# Designing a nanobody against a bacterial DUF5615 protein

An aspartate on one helix of the target, a bacterial DUF5615 domain-containing protein, meets three residues of the starting nanobody at once. Structures and outcomes here are all computed, so experiments might show different effects on binding.

Target: MNFLADENIDRQIVETLRDQGNNVIYIPEINPGINDEKVLEIAKENKAILITSDKDFGELVFRRKLISTGVILIRLHGYSTKRKQIIISDFLSNHSSEIENSFSVITKDNIRIRYRID

Starting nanobody: QVQLQESGGGLVQPGGSLRLSCAASGTTISLYDLGWYRQAPGKERELVASIRKDGSIKYAESVEGRFTISRDNVKNTLYLQMNSLKPEDTAMYYCRDYSGFSWGQGTQVTVSS

Numbering is sequential along each chain, without an antibody scheme. The aspartate, target Asp19, shares its helix with Glu15 and Arg18, while Asn23, Val24 and Ile25 form a nearby strand. Every replacement is in the nanobody, and each round is compared with the parent sequence, the best design so far.

## Round 1: p.Arg52Lys + p.Arg96Leu + p.Phe101Ser

Problem: Arg52 in CDR2 forms a salt bridge with target Glu15. In CDR3, Arg96 hydrogen-bonds to target Asn23, and Phe101 lies against target Asn2, Asn23, Val24, Ile25 and Asn46. What do lysine, leucine and serine do here?

Solution: The variant ranks lower, with no reliable placement. Leucine's side chain cannot hydrogen-bond and serine covers little surface, so either may contribute.

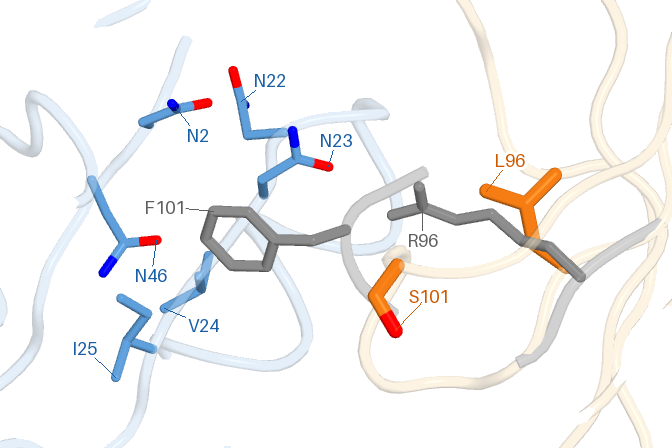
p.Phe101Ser + p.Arg96Leu overlaid on the parent pose near target Asn23 and Ile25, with old side chains gray, new ones orange and target residues blue. Dashes in these pictures mark polar contacts in a single prediction; the text goes by what most predictions agree on, which may be fewer bonds.

## Round 2: p.Arg52Lys + p.Lys58His

Problem: Arg52 pairs with target Glu15, and Lys58, also in CDR2, with target Asp19. Can lysine and histidine stand in?

Solution: This pair ranks worse, and its position is uncertain. Histidine, shorter and mostly neutral, probably cannot sustain the salt bridge.

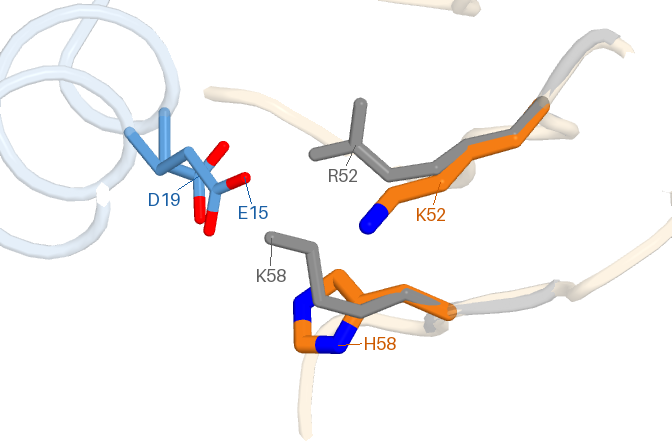
p.Arg52Lys + p.Lys58His overlaid on the parent pose beside target Glu15 and Asp19.

## Round 3: p.Lys58Tyr + p.Phe101Leu

Problem: Lys58 bridges to target Asp19, and Phe101 covers the target strand. How do tyrosine and leucine compare?

Solution: They rank lower, without a dependable pose. Losing a charge and shrinking a hydrophobic contact are both plausible costs.

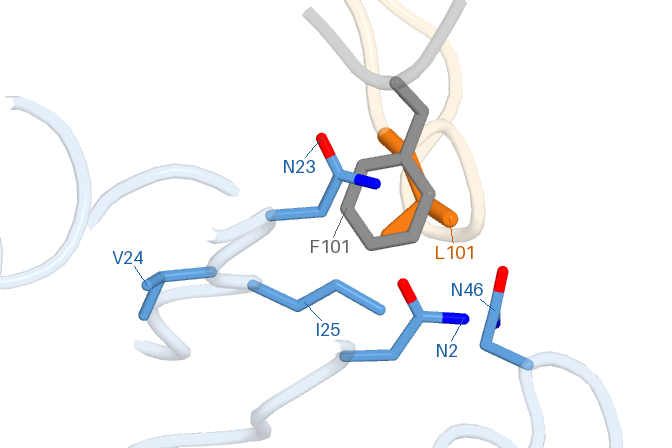
p.Phe101Leu near target Asn23, Val24 and Ile25.

## Round 4: p.Ser99Ile + p.Phe101Ala

Problem: Ser99 in CDR3 only grazes target Arg18 and Glu29, while Phe101 rests broadly on the strand. What if bulk moves from 101 to 99?

Solution: The design ranks worse and has no clear placement. Alanine likely leaves the strand uncovered.

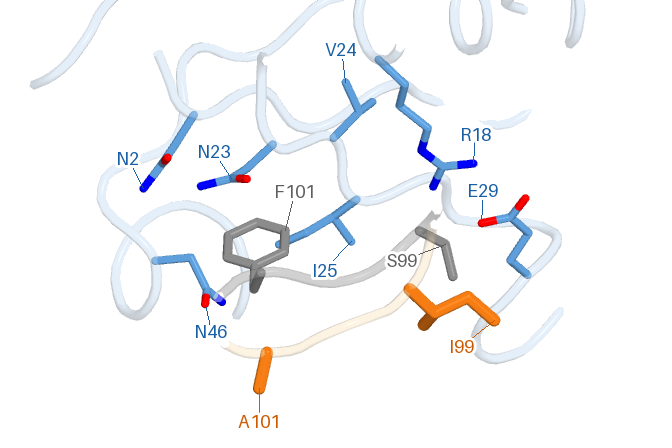
p.Phe101Ala + p.Ser99Ile overlaid on the parent pose near target Arg18, Ile25 and Glu29.

## Round 5: p.Arg52Phe + p.Tyr98Arg + p.Phe101Ile

Problem: Arg52 pairs with target Glu15, and Phe101 covers the strand. Tyr98 in CDR3 leans on target Glu15, Arg18 and Asp19, hydrogen-bonding to the Glu15 backbone and to Asp19. What follows when all three change?

Solution: The combination ranks higher and becomes the parent sequence. Arg98 keeps the backbone bond, forms salt bridges with both acids and adds a backbone hydrogen bond to target Arg18. Ile101 touches target Asn23 and Ile25, with a backbone bond to Asn23, while Phe52 makes no lasting contact. Arginine's charge plausibly suits this acidic patch, though no replacement is isolated.

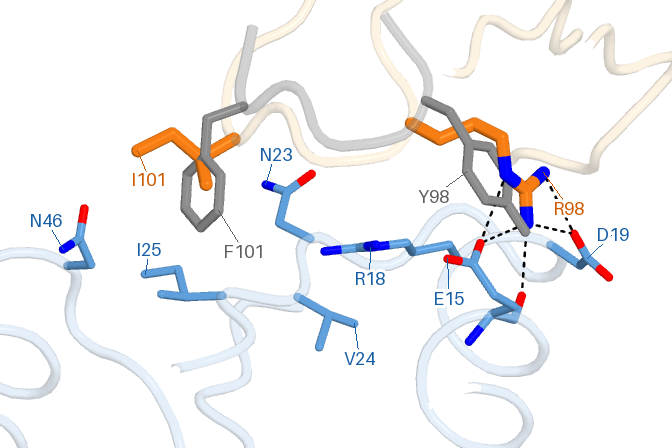
p.Phe101Ile + p.Tyr98Arg with target Glu15, Asp19, Asn23 and Ile25.

## Round 6: p.Lys58Ala + p.Gly100Ile

Problem: Lys58 pairs with target Asp19, and Gly100 in CDR3 brushes target Asn23. How do two nonpolar replacements fare?

Solution: They rank far lower, with the pose unresolved. Alanine removes the charge, and isoleucine may restrict a loop that relies on glycine's flexibility.

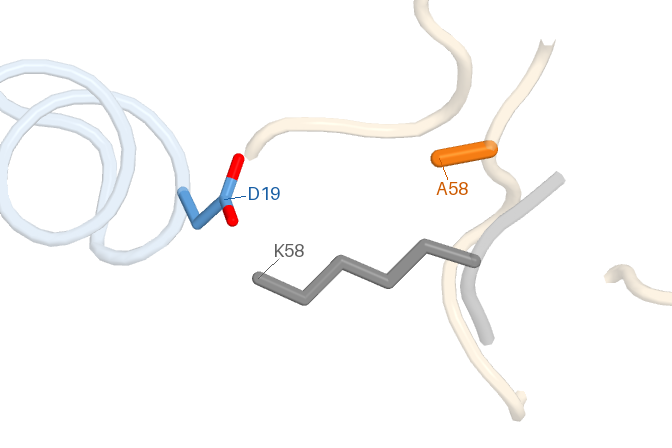
p.Lys58Ala beside target Asp19.

## Round 7: p.Lys58Asn + p.Ser99Gly + p.Ile101Val

Problem: Lys58 bridges to target Asp19, Ser99 skims target Arg18, Val24 and Glu29, and Ile101 contacts target Asn23 and Ile25. What does shortening all three do?

Solution: The result ranks far worse and cannot be placed reliably. Neutral asparagine makes the lost salt bridge a suspect again.

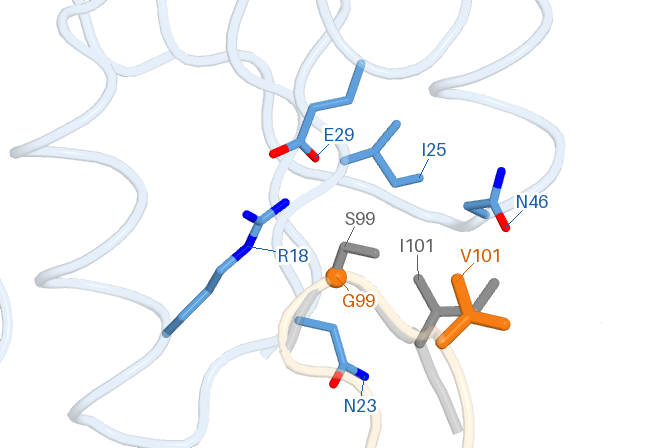
p.Ile101Val + p.Ser99Gly overlaid on the parent pose near target Arg18, Asn23 and Ile25.

## Round 8: p.Arg98Lys + p.Gly100Ala

Problem: Arg98 engages target Glu15, Arg18 and Asp19, while Gly100 hardly reaches target Asn23. How do two conservative replacements compare?

Solution: Together they rank far lower, leaving the pose in doubt. Lysine lacks arginine's broad hydrogen-bonding head, and alanine may strain the loop.

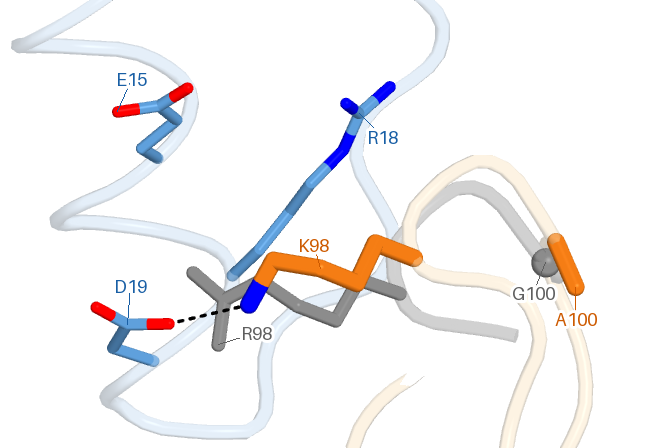
p.Arg98Lys + p.Gly100Ala near target Glu15, Arg18 and Asp19.

## Round 9: p.Ile57Thr + p.Ile101Phe

Problem: Ile57 in CDR2 has no consistent target contact, and Ile101 sits on target Asn23 and Ile25. What do threonine and a restored ring bring?

Solution: This variant ranks better, and both replacements carry forward. Phe101 keeps the backbone bond and also reaches target Asn2, Val24 and Asn46. Wider coverage may help in this setting, but Thr57, though it makes no steady contact, could contribute indirectly.

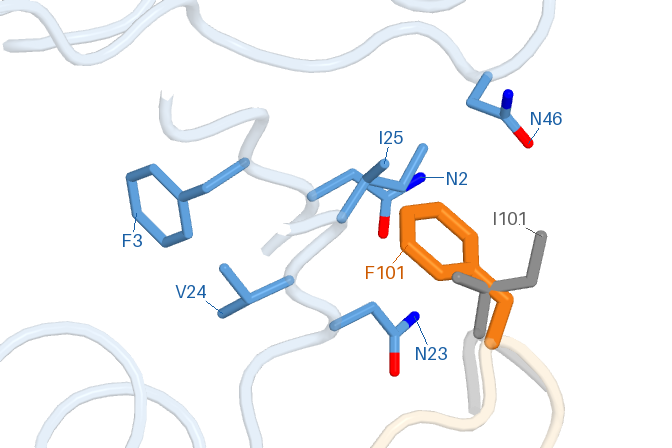
p.Ile101Phe with target Asn2, Asn23, Val24, Ile25 and Asn46.

## Round 10: p.Arg96Lys + p.Arg98Glu + p.Ser99Gly

Problem: Arg96 bonds to target Asn23, Arg98 pairs with both helix acids, and Ser99 lightly touches the target. What happens with lysine, glutamate and glycine?

Solution: The design ranks far worse, with no trustworthy pose. Glu98 would face target Glu15 and Asp19, so repulsion is a likely cause.

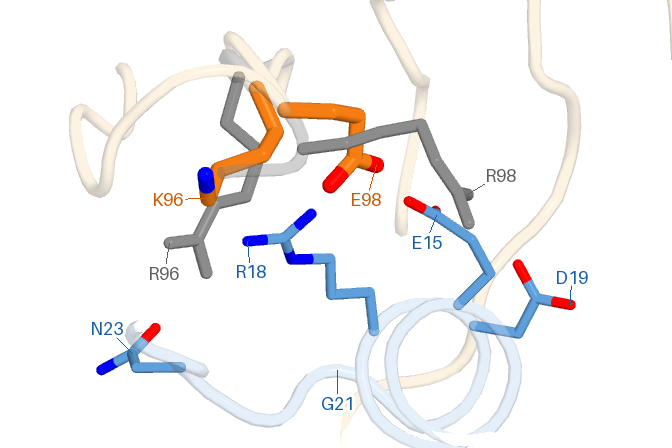
p.Arg98Glu + p.Arg96Lys overlaid on the parent pose near target Glu15, Asp19 and Asn23.

## Round 11: p.Arg96Asn + p.Phe101His

Problem: Arg96 and Phe101 both hydrogen-bond to target Asn23, and the ring covers the strand. Will asparagine and histidine serve?

Solution: They rank far lower, and the placement is unsettled. Asparagine may be too short, and histidine too polar beside target Ile25.

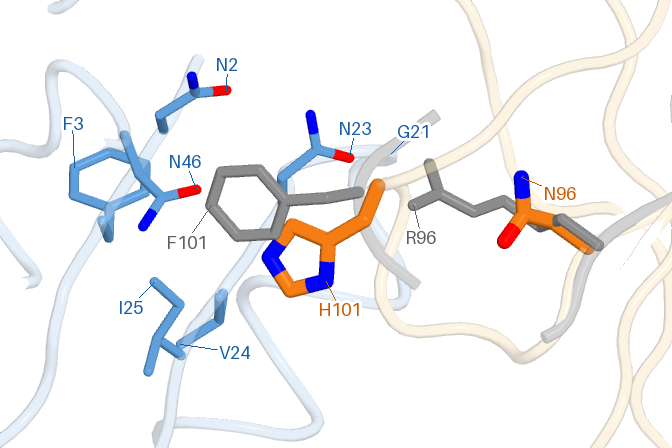
p.Phe101His + p.Arg96Asn overlaid on the parent pose near target Asn23 and Ile25.

## Round 12: p.Arg98Asn + p.Ser99Asn + p.Phe101Ile

Problem: Arg98 bridges the helix acids, Ser99 grazes target Arg18, Val24 and Glu29, and Phe101 spans the strand. How do two amides and isoleucine fare?

Solution: The trio ranks far worse, without a credible pose. Isoleucine has been tolerated before, so suspicion falls mainly on losing Arg98's charge and reach.

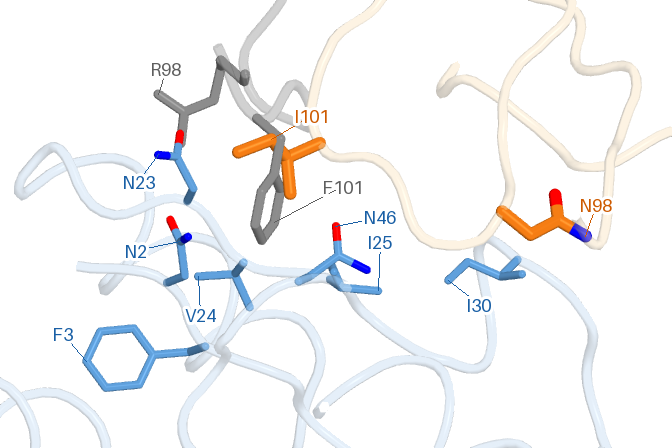
p.Phe101Ile + p.Arg98Asn, with target Asn23, Val24 and Ile25.

## Round 13: p.Arg96Lys + p.Phe101Ile

Problem: Arg96 bonds to target Asn23, with Phe101 lying across the same strand. What do two smaller side chains do?

Solution: The pair ranks higher and gives the new parent sequence. Lys96 keeps the hydrogen bond, and Ile101 keeps its backbone bond while touching target Asn23, Ile25 and Asn46. The nanobody's Trp103 now also bonds to Asn23, and Arg98 settles against target Arg18. The slimmer pair may let its neighbours fit more closely.

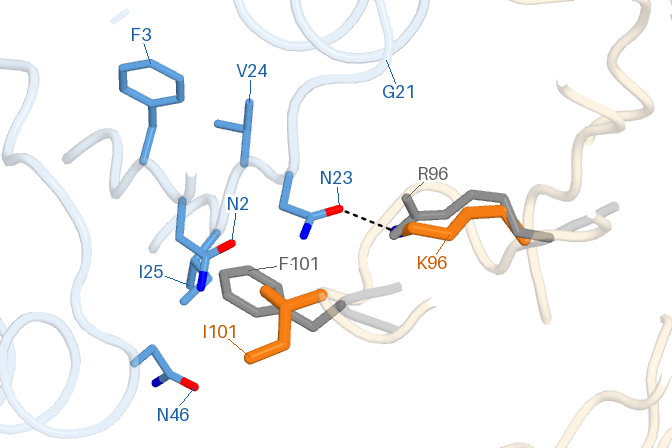
p.Phe101Ile + p.Arg96Lys with target Asn23, Ile25 and Asn46.

## Round 14: p.Ser99Arg + p.Ile101Val

Problem: Ser99 skims target Arg18, Val24 and Glu29, and Ile101 meets target Asn23, Ile25 and Asn46. What comes of lengthening one and trimming the other?

Solution: The variant ranks about the same, so the parent sequence stays. Arg99 lies against target Arg18 and forms a salt bridge with Glu29, but brings its charge near target Arg11 and Arg18. Val101 loses Asn46. Gains and costs may cancel.

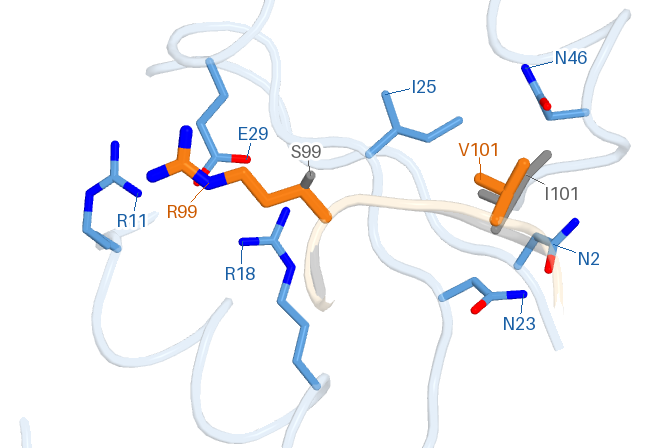
p.Ile101Val + p.Ser99Arg with target Arg11, Arg18, Ile25 and Glu29.

## Round 15: p.Arg98Lys + p.Ile101Val

Problem: Arg98 contacts target Glu15, Arg18 and Asp19, and Ile101 reaches along the strand to target Asn46. How do their close chemical relatives compare?

Solution: They rank far lower. Lys98 keeps the Asp19 salt bridge and the backbone bond to Arg18, but loses Glu15 and the packing against Arg18. Val101 again misses Asn46. Since valine also appears in round 14's level result, lysine is the likelier cause: charge alone seems insufficient at 98.

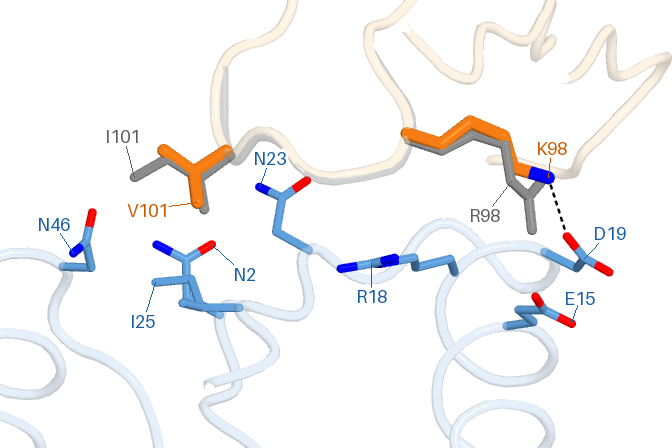
p.Ile101Val + p.Arg98Lys with target Glu15, Arg18, Asp19 and Ile25.

## Round 16: p.Arg98Gln + p.Ser99Glu

Problem: Arg98 pairs with target Glu15 and Asp19, and Ser99 sits loosely by target Arg18 and Glu29. What do glutamine and glutamate offer?

Solution: This design ranks far worse, its position undetermined. Glutamine cannot form salt bridges, and Glu99 may repel target Glu29.

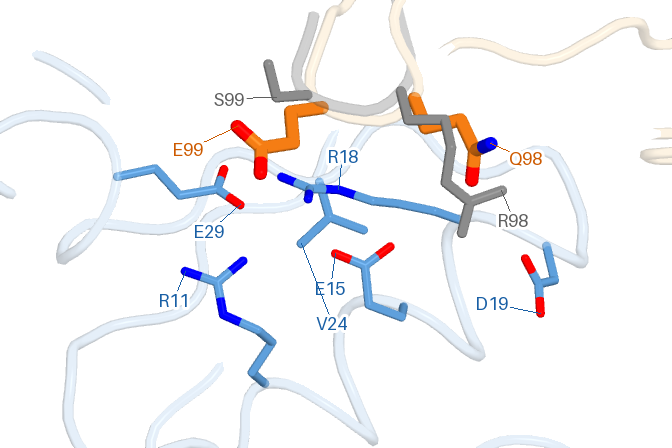
p.Arg98Gln + p.Ser99Glu overlaid on the parent pose near target Glu15, Asp19 and Glu29.

## Round 17: p.Lys58Arg + p.Ile101Phe

Problem: Lys58 pairs with target Asp19, and Ile101 rests on target Asn23, Ile25 and Asn46. What do larger versions of each do?

Solution: The variant ranks lower. Arg58 keeps the salt bridge and Phe101 adds target Asn2 and Val24, so the contacts do not explain the drop.

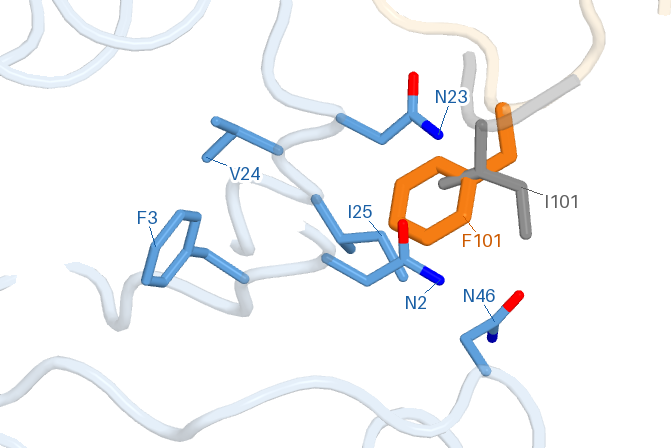
p.Ile101Phe with target Asn2, Asn23, Val24, Ile25 and Asn46.

## Round 18: p.Lys96Arg + p.Ser99Thr + p.Ile101Leu

Problem: Lys96 bonds to target Asn23, Ser99 brushes target Arg18, Val24 and Glu29, and Ile101 contacts target Asn23, Ile25 and Asn46. How do three conservative replacements add up?

Solution: They rank far worse. Arg96 and the Leu101 backbone still bond to Asn23, and Thr99 touches Arg18, but leucine lies against Ile25 alone. Trp103's hydrogen bond and Arg98's packing disappear. A looser fit may outweigh the relief of the nanobody's Asp33 no longer sitting near target Glu15.

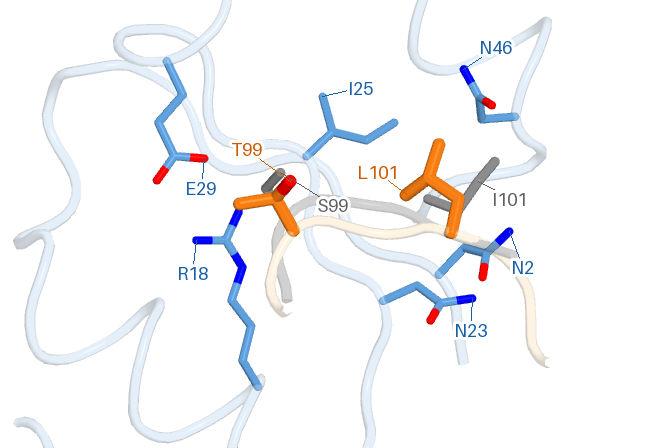
p.Ile101Leu + p.Ser99Thr with target Arg18, Asn23 and Ile25.

## What this target wants

The best design comes from round 13 and carries p.Arg52Phe + p.Ile57Thr + p.Arg96Lys + p.Tyr98Arg + p.Phe101Ile. It ranks far higher than the starting nanobody, with a confidently predicted interface.

Final nanobody: QVQLQESGGGLVQPGGSLRLSCAASGTTISLYDLGWYRQAPGKERELVASIFKDGSTKYAESVEGRFTISRDNVKNTLYLQMNSLKPEDTAMYYCKDRSGISWGQGTQVTVSS

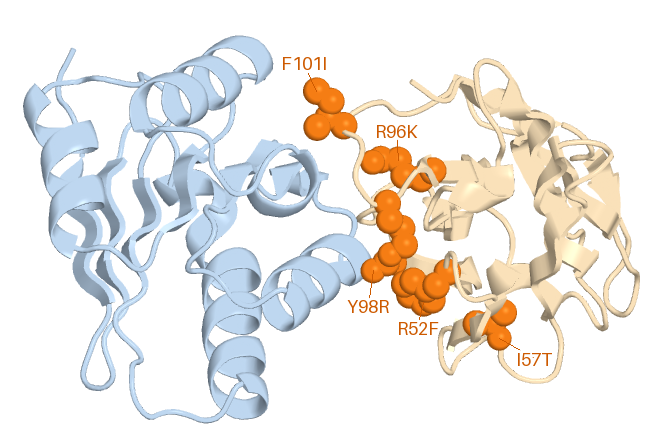
The whole final complex, with the target pale blue, the nanobody pale orange and side chains that differ from the start as orange spheres.

At the helix, the predictions favor arginine at nanobody position 98, reaching both target Glu15 and Asp19, and lysine at 58, pairing with Asp19. Framework Tyr37 and Leu47, never varied, add contacts around target Arg18, Asp19 and Gly21.

At the strand, they favor a long hydrogen-bond donor at 96 and a sizeable hydrophobic residue at 101. Lysine with isoleucine is the best pairing seen, with Trp103 joining them at target Asn23, although phenylalanine also serves at 101.

The predictions disfavor replacing Arg98, Lys58 or Gly100, and placing small or polar residues, or leucine, at 101. Extra contacts at 99 bring no evident gain. Because every round combines replacements, these preferences remain inferences.